Mutating a minibinder against an AbiTii domain-containing protein

The target was an AbiTii domain-containing protein from an unclassified Pseudanabaena.

Target sequence: MLDAHSFDTVLLALESEPPAEALDEIGNGIRSGSLSDALLKLHDFAQANGQTALSQWAIAELNGYATDVTYPSYRTVSLQYFDSSGQAISSLSEPYGSWPLLNGVQILELHIKYGLTLKLPPEILDFLSQACDRKVFGGHVSPNQIEQLIAAIRTEAINQLKAL

Starting binder sequence: PPRLEVDRPASAVVPLRLKRAYGVQFELIEIDGELVLEGEVVVNGQRYLVHYYVEAQRIRAYRLPN

Predicted complex (target, then binder):
């Protein structure tokens, strides 16, 4: 019975017990501040009020999407490919630059300042390298692209909240 | 020395609720190339060090000596 008060028991209880919050506070948090914090509050509110689709959307945006799951069109970003010297390979942008950025909002917020360098599968890197006759080292999502994605998520959250 | 008591998958809900419920102040650090949210929490008089691996979505918690 000592394990009944273990820290993991506390964590499991926290995962399943949503707090309630007023709509105005949720809306203000969506417009400014931590979007991940706002999405959790929106999820908790939607769950408590039987808004299943909104609850599922908010938690999916917070945690991220699996590659085999339908994701919103605003999750498509522009990827900048680069070589070993960090030089952009602009010839790859138009044919191959559209990329789904499926990371959860918590991760996106960590990369606002410097952007996110994606770890691409070796077979993709090999294909791209052959297509441009240069060694492709990776792809990068700029800070501006991440900020635009976060803004799109804020807009969607507000639109969904207004439709209640 | 800290003793590992929790090591399992966990969603982003966990660090957010620890912050809200216990006031945990998470700091972003890097461990072996992974982004980790690190914070300390006291539960029932026992101190814990929490590491949330953001990309792996995994929580590790260590019981700290009092």
């Amino acid at each position: 019975m000592l394990d009944a008060h273990s820290f993991d028991t506390v964590l499991l209880a926290l995962e399943s017990e949503p707090p309630a919050e007023a709509l105005d506070e949720i809306g203000n948090g969506i417009r400014s501040g931590s979007l991940s914090d706002a999405l959790l509050k929106l999820h908790d509110f939607a769950q408590a009020n039987g808004q299943t689709a909104l609850s599922q959307w908010a938690i999916a945006e917070l945690n991220g999407y699996a590659t085999d799951v339908t994701y919103p069109s605003y999750r498509t970003v522009s990827l900048q490919y680069f070589d070993s010297s960090g030089q952009a390979i602009s010839s790859l942008s138009e044919p191959y630059g559209s990329w789904p950025l499926l990371n959860g909002v918590q991760i996106l917020e960590l990369h606002i300042k410097y952007g996110l360098t994606l770890k691409l599968p070796p077979e993709i890197l090999d294909f791209l390298s052959q297509a441009c006759d240069r060694k492709v080292f990776g792809g990068h999502v700029s800070p501006n692209q991440i900020e635009q994605l976060i803004a799109a998520i804020r807009t969607e959250a507000i639109n969904q909240l207004k439709a209640l | 020395p800290p003793r590992l008591e929790v090591d399992r998958p966990a969603s982003a809900v966990v660090p957010l609720r620890l912050k809200r419920a216990y006031g945990v102040q998470f700091e972003l650090i890097e461990i072996d190339g992974e982004l980790v949210l690190e914070g300390e929490v006291v539960v029932n008089g026992q101190r814990y060090l929490v590491h949330y691996y953001v990309e792996a979505q995994r929580i590790r918690a260590y019981r700290l000596p009092n």

Every structure and every effect on binding described here was predicted by computer, and none was measured.

The first candidate carried Y22F, in the binder's helix, where tyrosine lay against the target's V10 and L14. The mutation was predicted to leave binding on par with the starting design, which remained the incumbent, the design to beat. Phenylalanine touched the same residues, suggesting that the ring mattered more than the hydroxyl.

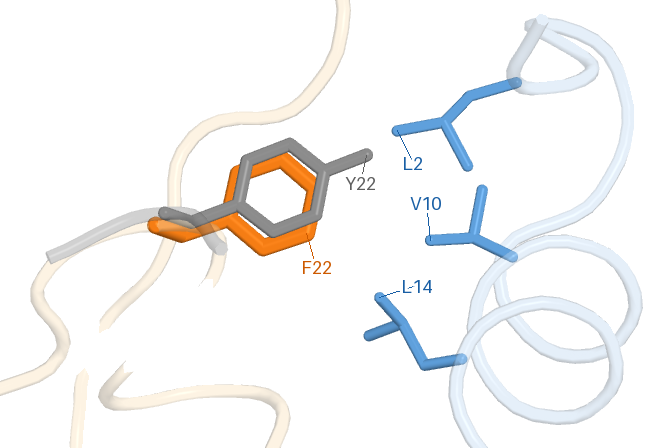
Y22F beside the target's V10 and L14, with the old side chain gray, the new one orange and target residues blue. Only one of the repeated predictions is pictured each time, with dashes for its possible hydrogen bonds; only those that persist from model to model count as bonds in the text.

S11D changed a loop serine that only grazed the target's N63. It tightened the predicted hold on the target, and this candidate became the incumbent. Aspartate rested against N63 and hydrogen-bonded to it, probably because a carboxylate is a good acceptor for an asparagine's amide.

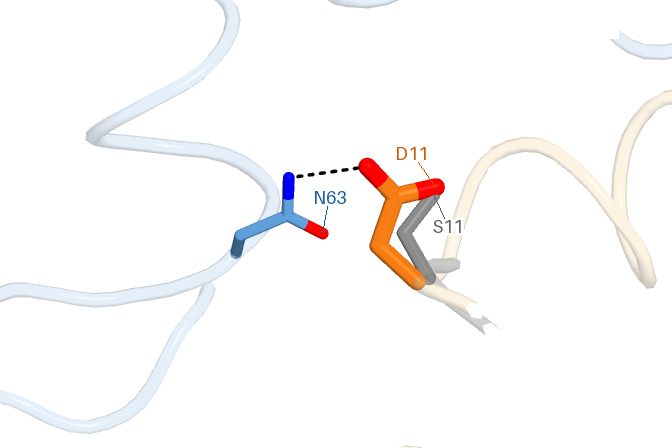
S11D beside the target's N63.

A61E replaced an alanine in the binder's last strand that sat against the target's F7. Under this mutation the modelled interface became much weaker, and the incumbent stayed. No reliable binding arrangement emerged. A larger, charged side chain would plausibly crowd F7 and lose favorable contact with water.

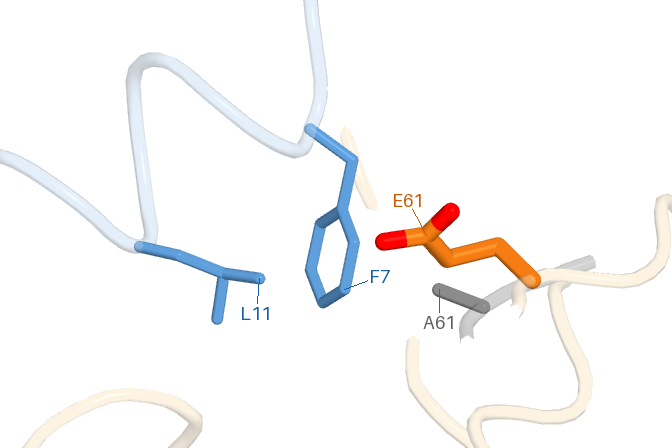
A61E overlaid on the incumbent's pose, near the target's F7 and L11.

R17M and K19E came together in the helix. The binder's R17 had touched the target's L14, E17 and L40, hydrogen-bonded to the backbone of L14 and E17, and formed a salt bridge with D44, while K19 paired with the target's D37. The variant was predicted to bind far worse and was discarded. Its placement was uncertain. Removing positive charges and putting a negative one near an aspartate probably suited this acidic surface poorly, though the two effects could not be separated.

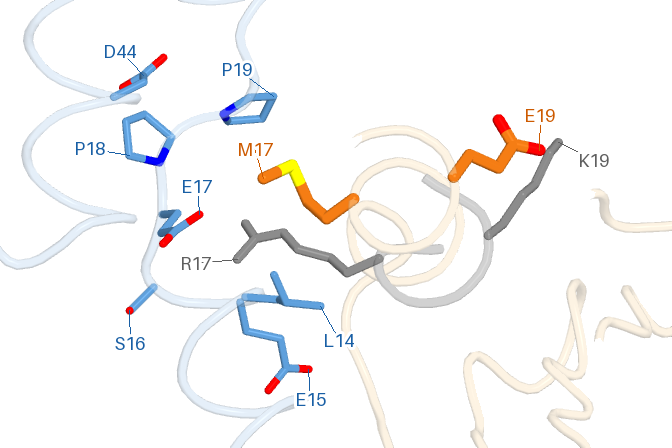
R17M and K19E, with target residues including L14, E17 and D44.

The next candidate combined D11S, reverting the aspartate bonded to the target's N63, with V43L, at a strand valine touching the target's F7. Its expected binding was about equal to the incumbent's, so neither mutation was kept. Serine barely reached N63, and the binder's R8 lost its salt bridge to the target's E15, but leucine contacted V10 as well as F7. The added nonpolar contact may have offset the losses.

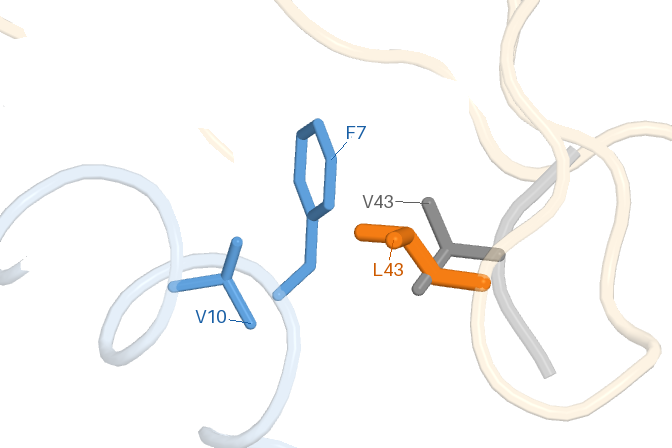
V43L beside the target's F7 and V10.

L16V altered a helix leucine nestled against the target's S36, L40 and L62. It loosened the computed hold and was dropped. The variant could not be placed with confidence. Valine is shorter and less comfortable in a helix, so it probably filled this spot less well.

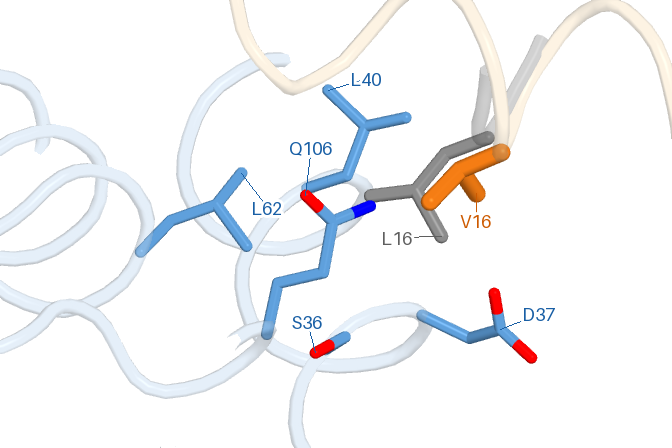
L16V overlaid on the incumbent's pose, near the target's S36, L40 and L62.

L16N and R17F changed that same leucine and the neighboring arginine, which touched the target's L14 and L40 and paired with its D44. The predicted interface became far weaker, and the incumbent stood. There was no trustworthy model of the complex. Polar asparagine would be a poor partner for the target's leucines, and phenylalanine offers D44 no charge, so either could have been responsible.

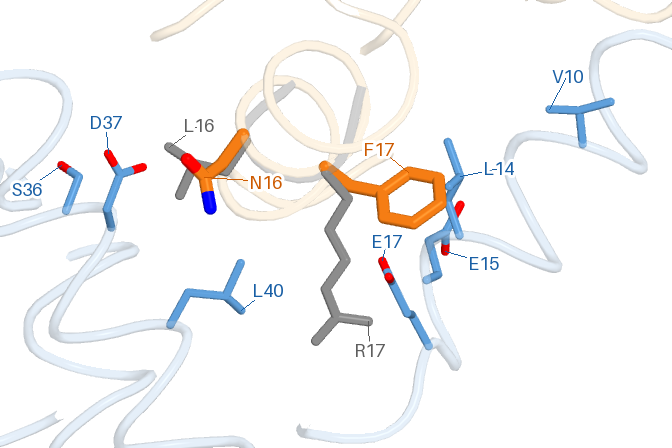
L16N and R17F overlaid on the incumbent's pose, near the target's L14, S36 and L40.

V13N replaced a helix valine touching the target's L40 and I59, and E55K reversed a loop charge at the fringe of the target's I107. This variant was expected to bind much worse and was set aside. With no dependable structure, one could only suspect the polar group introduced beside nonpolar residues, without clearing the charge reversal.

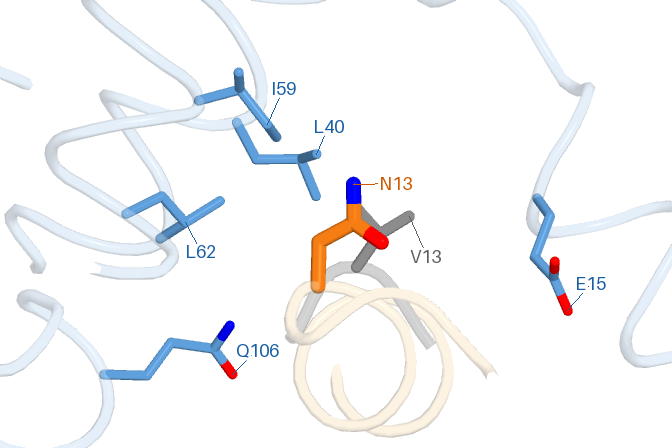
V13N near the target's L40, I59 and L62.

D11E lengthened the aspartate bonded to the target's N63, while L37F enlarged a strand leucine that brushed the target's Q106 and L110. Together they made predicted binding far inferior to the incumbent's, and both were rejected. The binder found no convincing position. Extra bulk at either site might have obstructed a close fit.

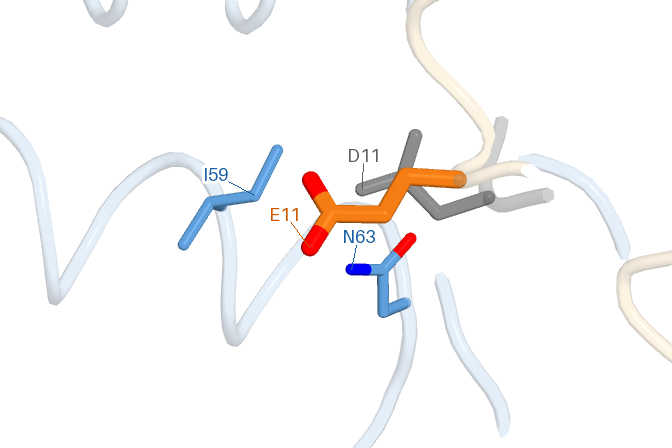
D11E near the target's I59 and N63.

L35H changed a strand leucine that scarcely met the target's H111. The modelled hold stayed about as it was, and the incumbent was retained. Histidine made no lasting contact, as might be expected at a peripheral position. Elsewhere, the target's Q106 touched the binder's L16 in place of A12, and D11 parted from the target's N63, hinting that its hydrogen bond was dispensable.

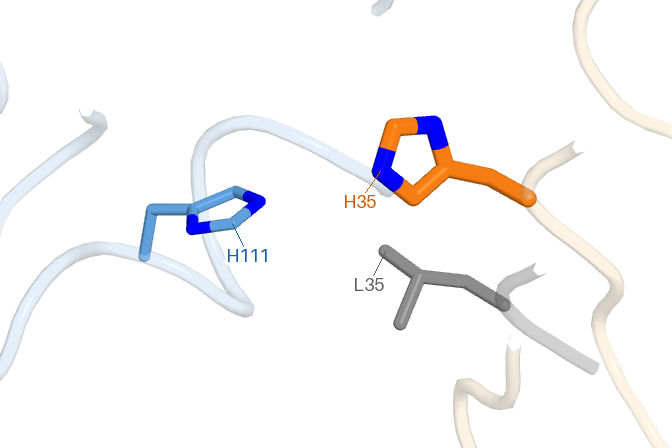
L35H near the target's H111.

A12L enlarged a helix alanine that lay against the target's L62 and Q106 and bonded through its backbone to N63. It came with L37Q, at the leucine bordering the target's Q106 and L110. The computed interface became weaker, and neither was adopted. No clear binding geometry resulted. Leucine may have been too large for so close an approach, although the polar glutamine could also have been at fault.

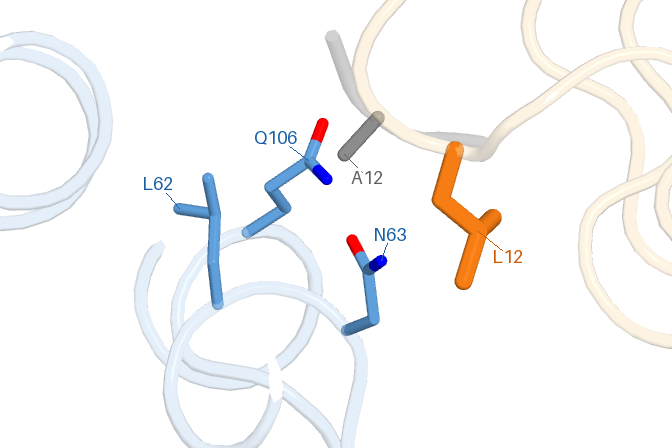
A12L near the target's L62, N63 and Q106.

R8Y replaced a first-strand arginine that formed salt bridges with the target's D8 and E15, and V54E replaced a loop valine lying on the target's I107 and L110. The variant was predicted to bind far better and became the incumbent. Tyrosine hydrogen-bonded to D8 and lay against D8 and L11. Glutamate kept contact with I107 and hydrogen-bonded to N103 and the backbone of G104 in a target loop. The binder's L18 also reached the target's F7, while other contacts shifted and D11 lost its hydrogen bond. Both new side chains seemed to suit a mixed polar and nonpolar surface, but their separate shares were unknown.

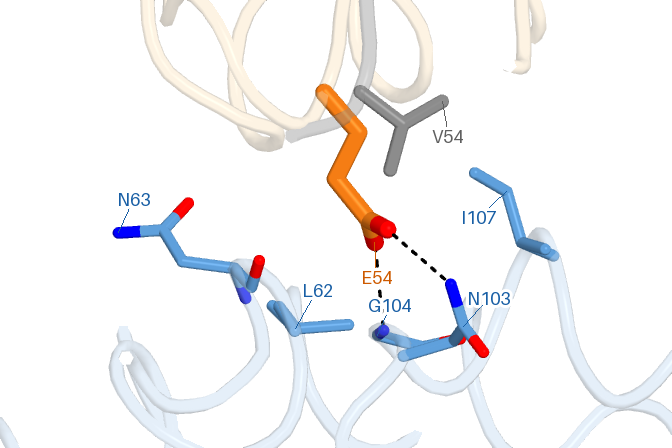
V54E near the target's N103, G104 and I107, with the earlier binder overlaid on the new pose.

V13L and A21R both changed the helix, where valine touched the target's L40 and I59 and alanine only skimmed its L14. The pair made predicted binding superior to the incumbent's and was carried forward. Leucine now lay against the target's H43. Arginine stretched along A13 and L14 of the target and hydrogen-bonded to the A13 backbone, and the binder's Y22 regained L14. Longer side chains probably extended the helix's reach, though neither was tried alone.

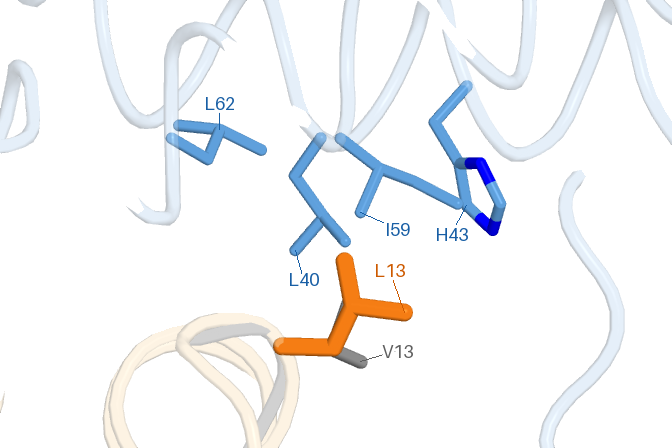
V13L near the target's L40, H43, I59 and L62.

L18D changed a helix leucine in contact with the target's F7 and L14. It left the expected hold far looser and was discarded. The complex could not be modelled reliably. Aspartate likely both removed nonpolar contact and forced a charge against an oily patch.

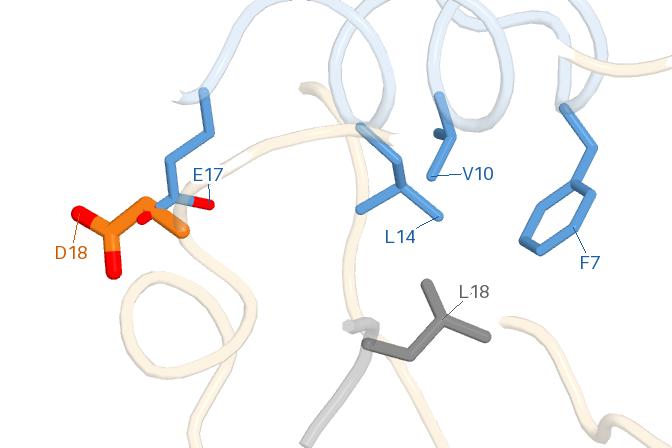
L18D overlaid on the incumbent's pose, near the target's F7, V10 and L14.

Y52E replaced a strand tyrosine that barely met the target's N63, and A61G trimmed the alanine against the target's F7. The modelled interface became much weaker, leaving the incumbent in place. The binder's position was again unresolved. Glycine would remove the methyl group touching F7, and either mutation might have unsettled the binder's sheet.

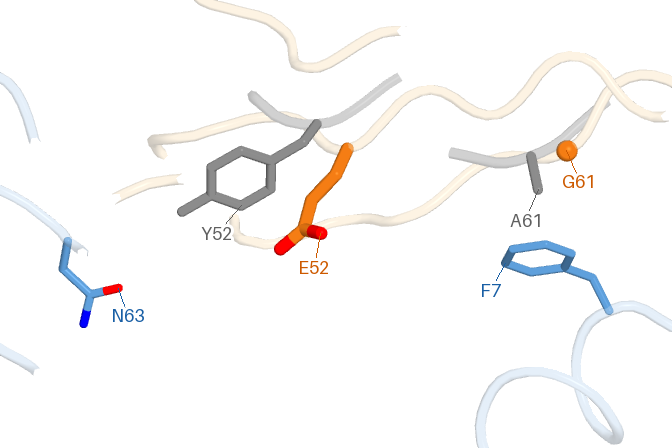
Y52E and A61G overlaid on the incumbent's pose, near the target's F7 and N63.

R17K changed the arginine touching the target's L14 and L40 and paired with its D44, while N44D changed a binder loop asparagine just within reach of the target's A4 and H5. The variant was predicted to bind about as well, and the incumbent was kept. Lysine preserved the leucine contacts without the salt bridge, and the binder's R21 lost its backbone hydrogen bond. The new aspartate hydrogen-bonded to the target's H5, perhaps compensating.

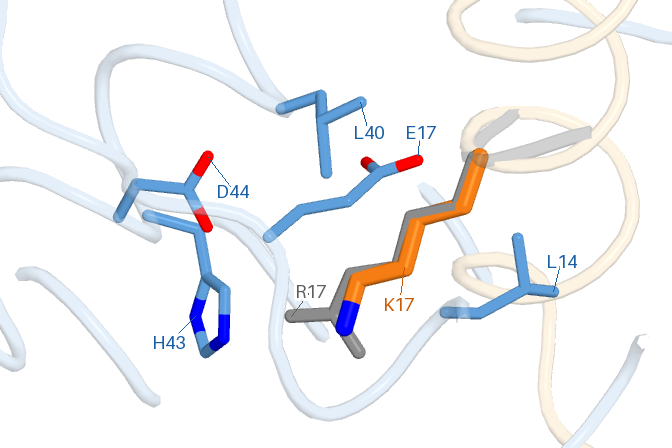
R17K near the target's L14, L40 and D44.

The best design overall carried R8Y, S11D, V13L, A21R and V54E. It was predicted to bind far better than the starting design, with a confidently modelled interface.

Final binder sequence: PPRLEVDYPADALVPLRLKRRYGVQFELIEIDGELVLEGEVVVNGQRYLVHYYEEAQRIRAYRLPN

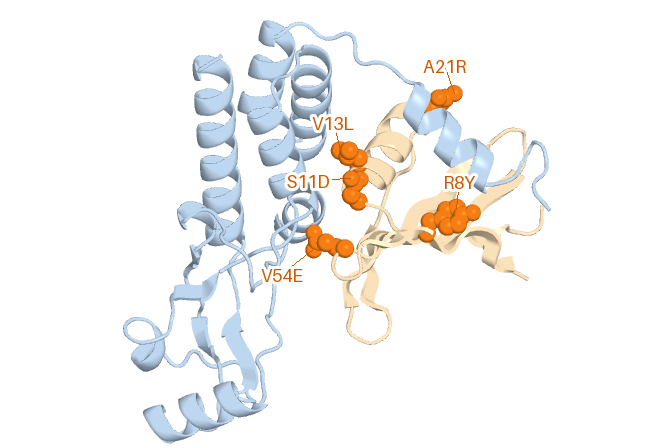
The final complex, with the target pale blue, the binder pale orange and the side chains that differ from the start as orange spheres.

The predictions favored a binder that covered the target's nonpolar helical surfaces closely. Around the target's F7, V10 and L14, that meant leucine at binder position 18, an aromatic ring at 22 and a small alanine at 61, supported by V41, V43, Y48 and V50. Near the target's L40 and L62, it meant leucine at 16 and probably alanine at 12. Positive side chains at 17, 19 and 20 complemented the target's D37 and D44, although the salt bridge from 17 did not appear essential.

Around this core, the predictions favored aspartate at binder position 11 and, as pairs, tyrosine at 8 with glutamate at 54 and leucine at 13 with arginine at 21. They argued against charges beside the target's F7, a shorter side chain at 16 and, less certainly, polar residues at 13 or 16 or the loss of positive charge along the binder's helix.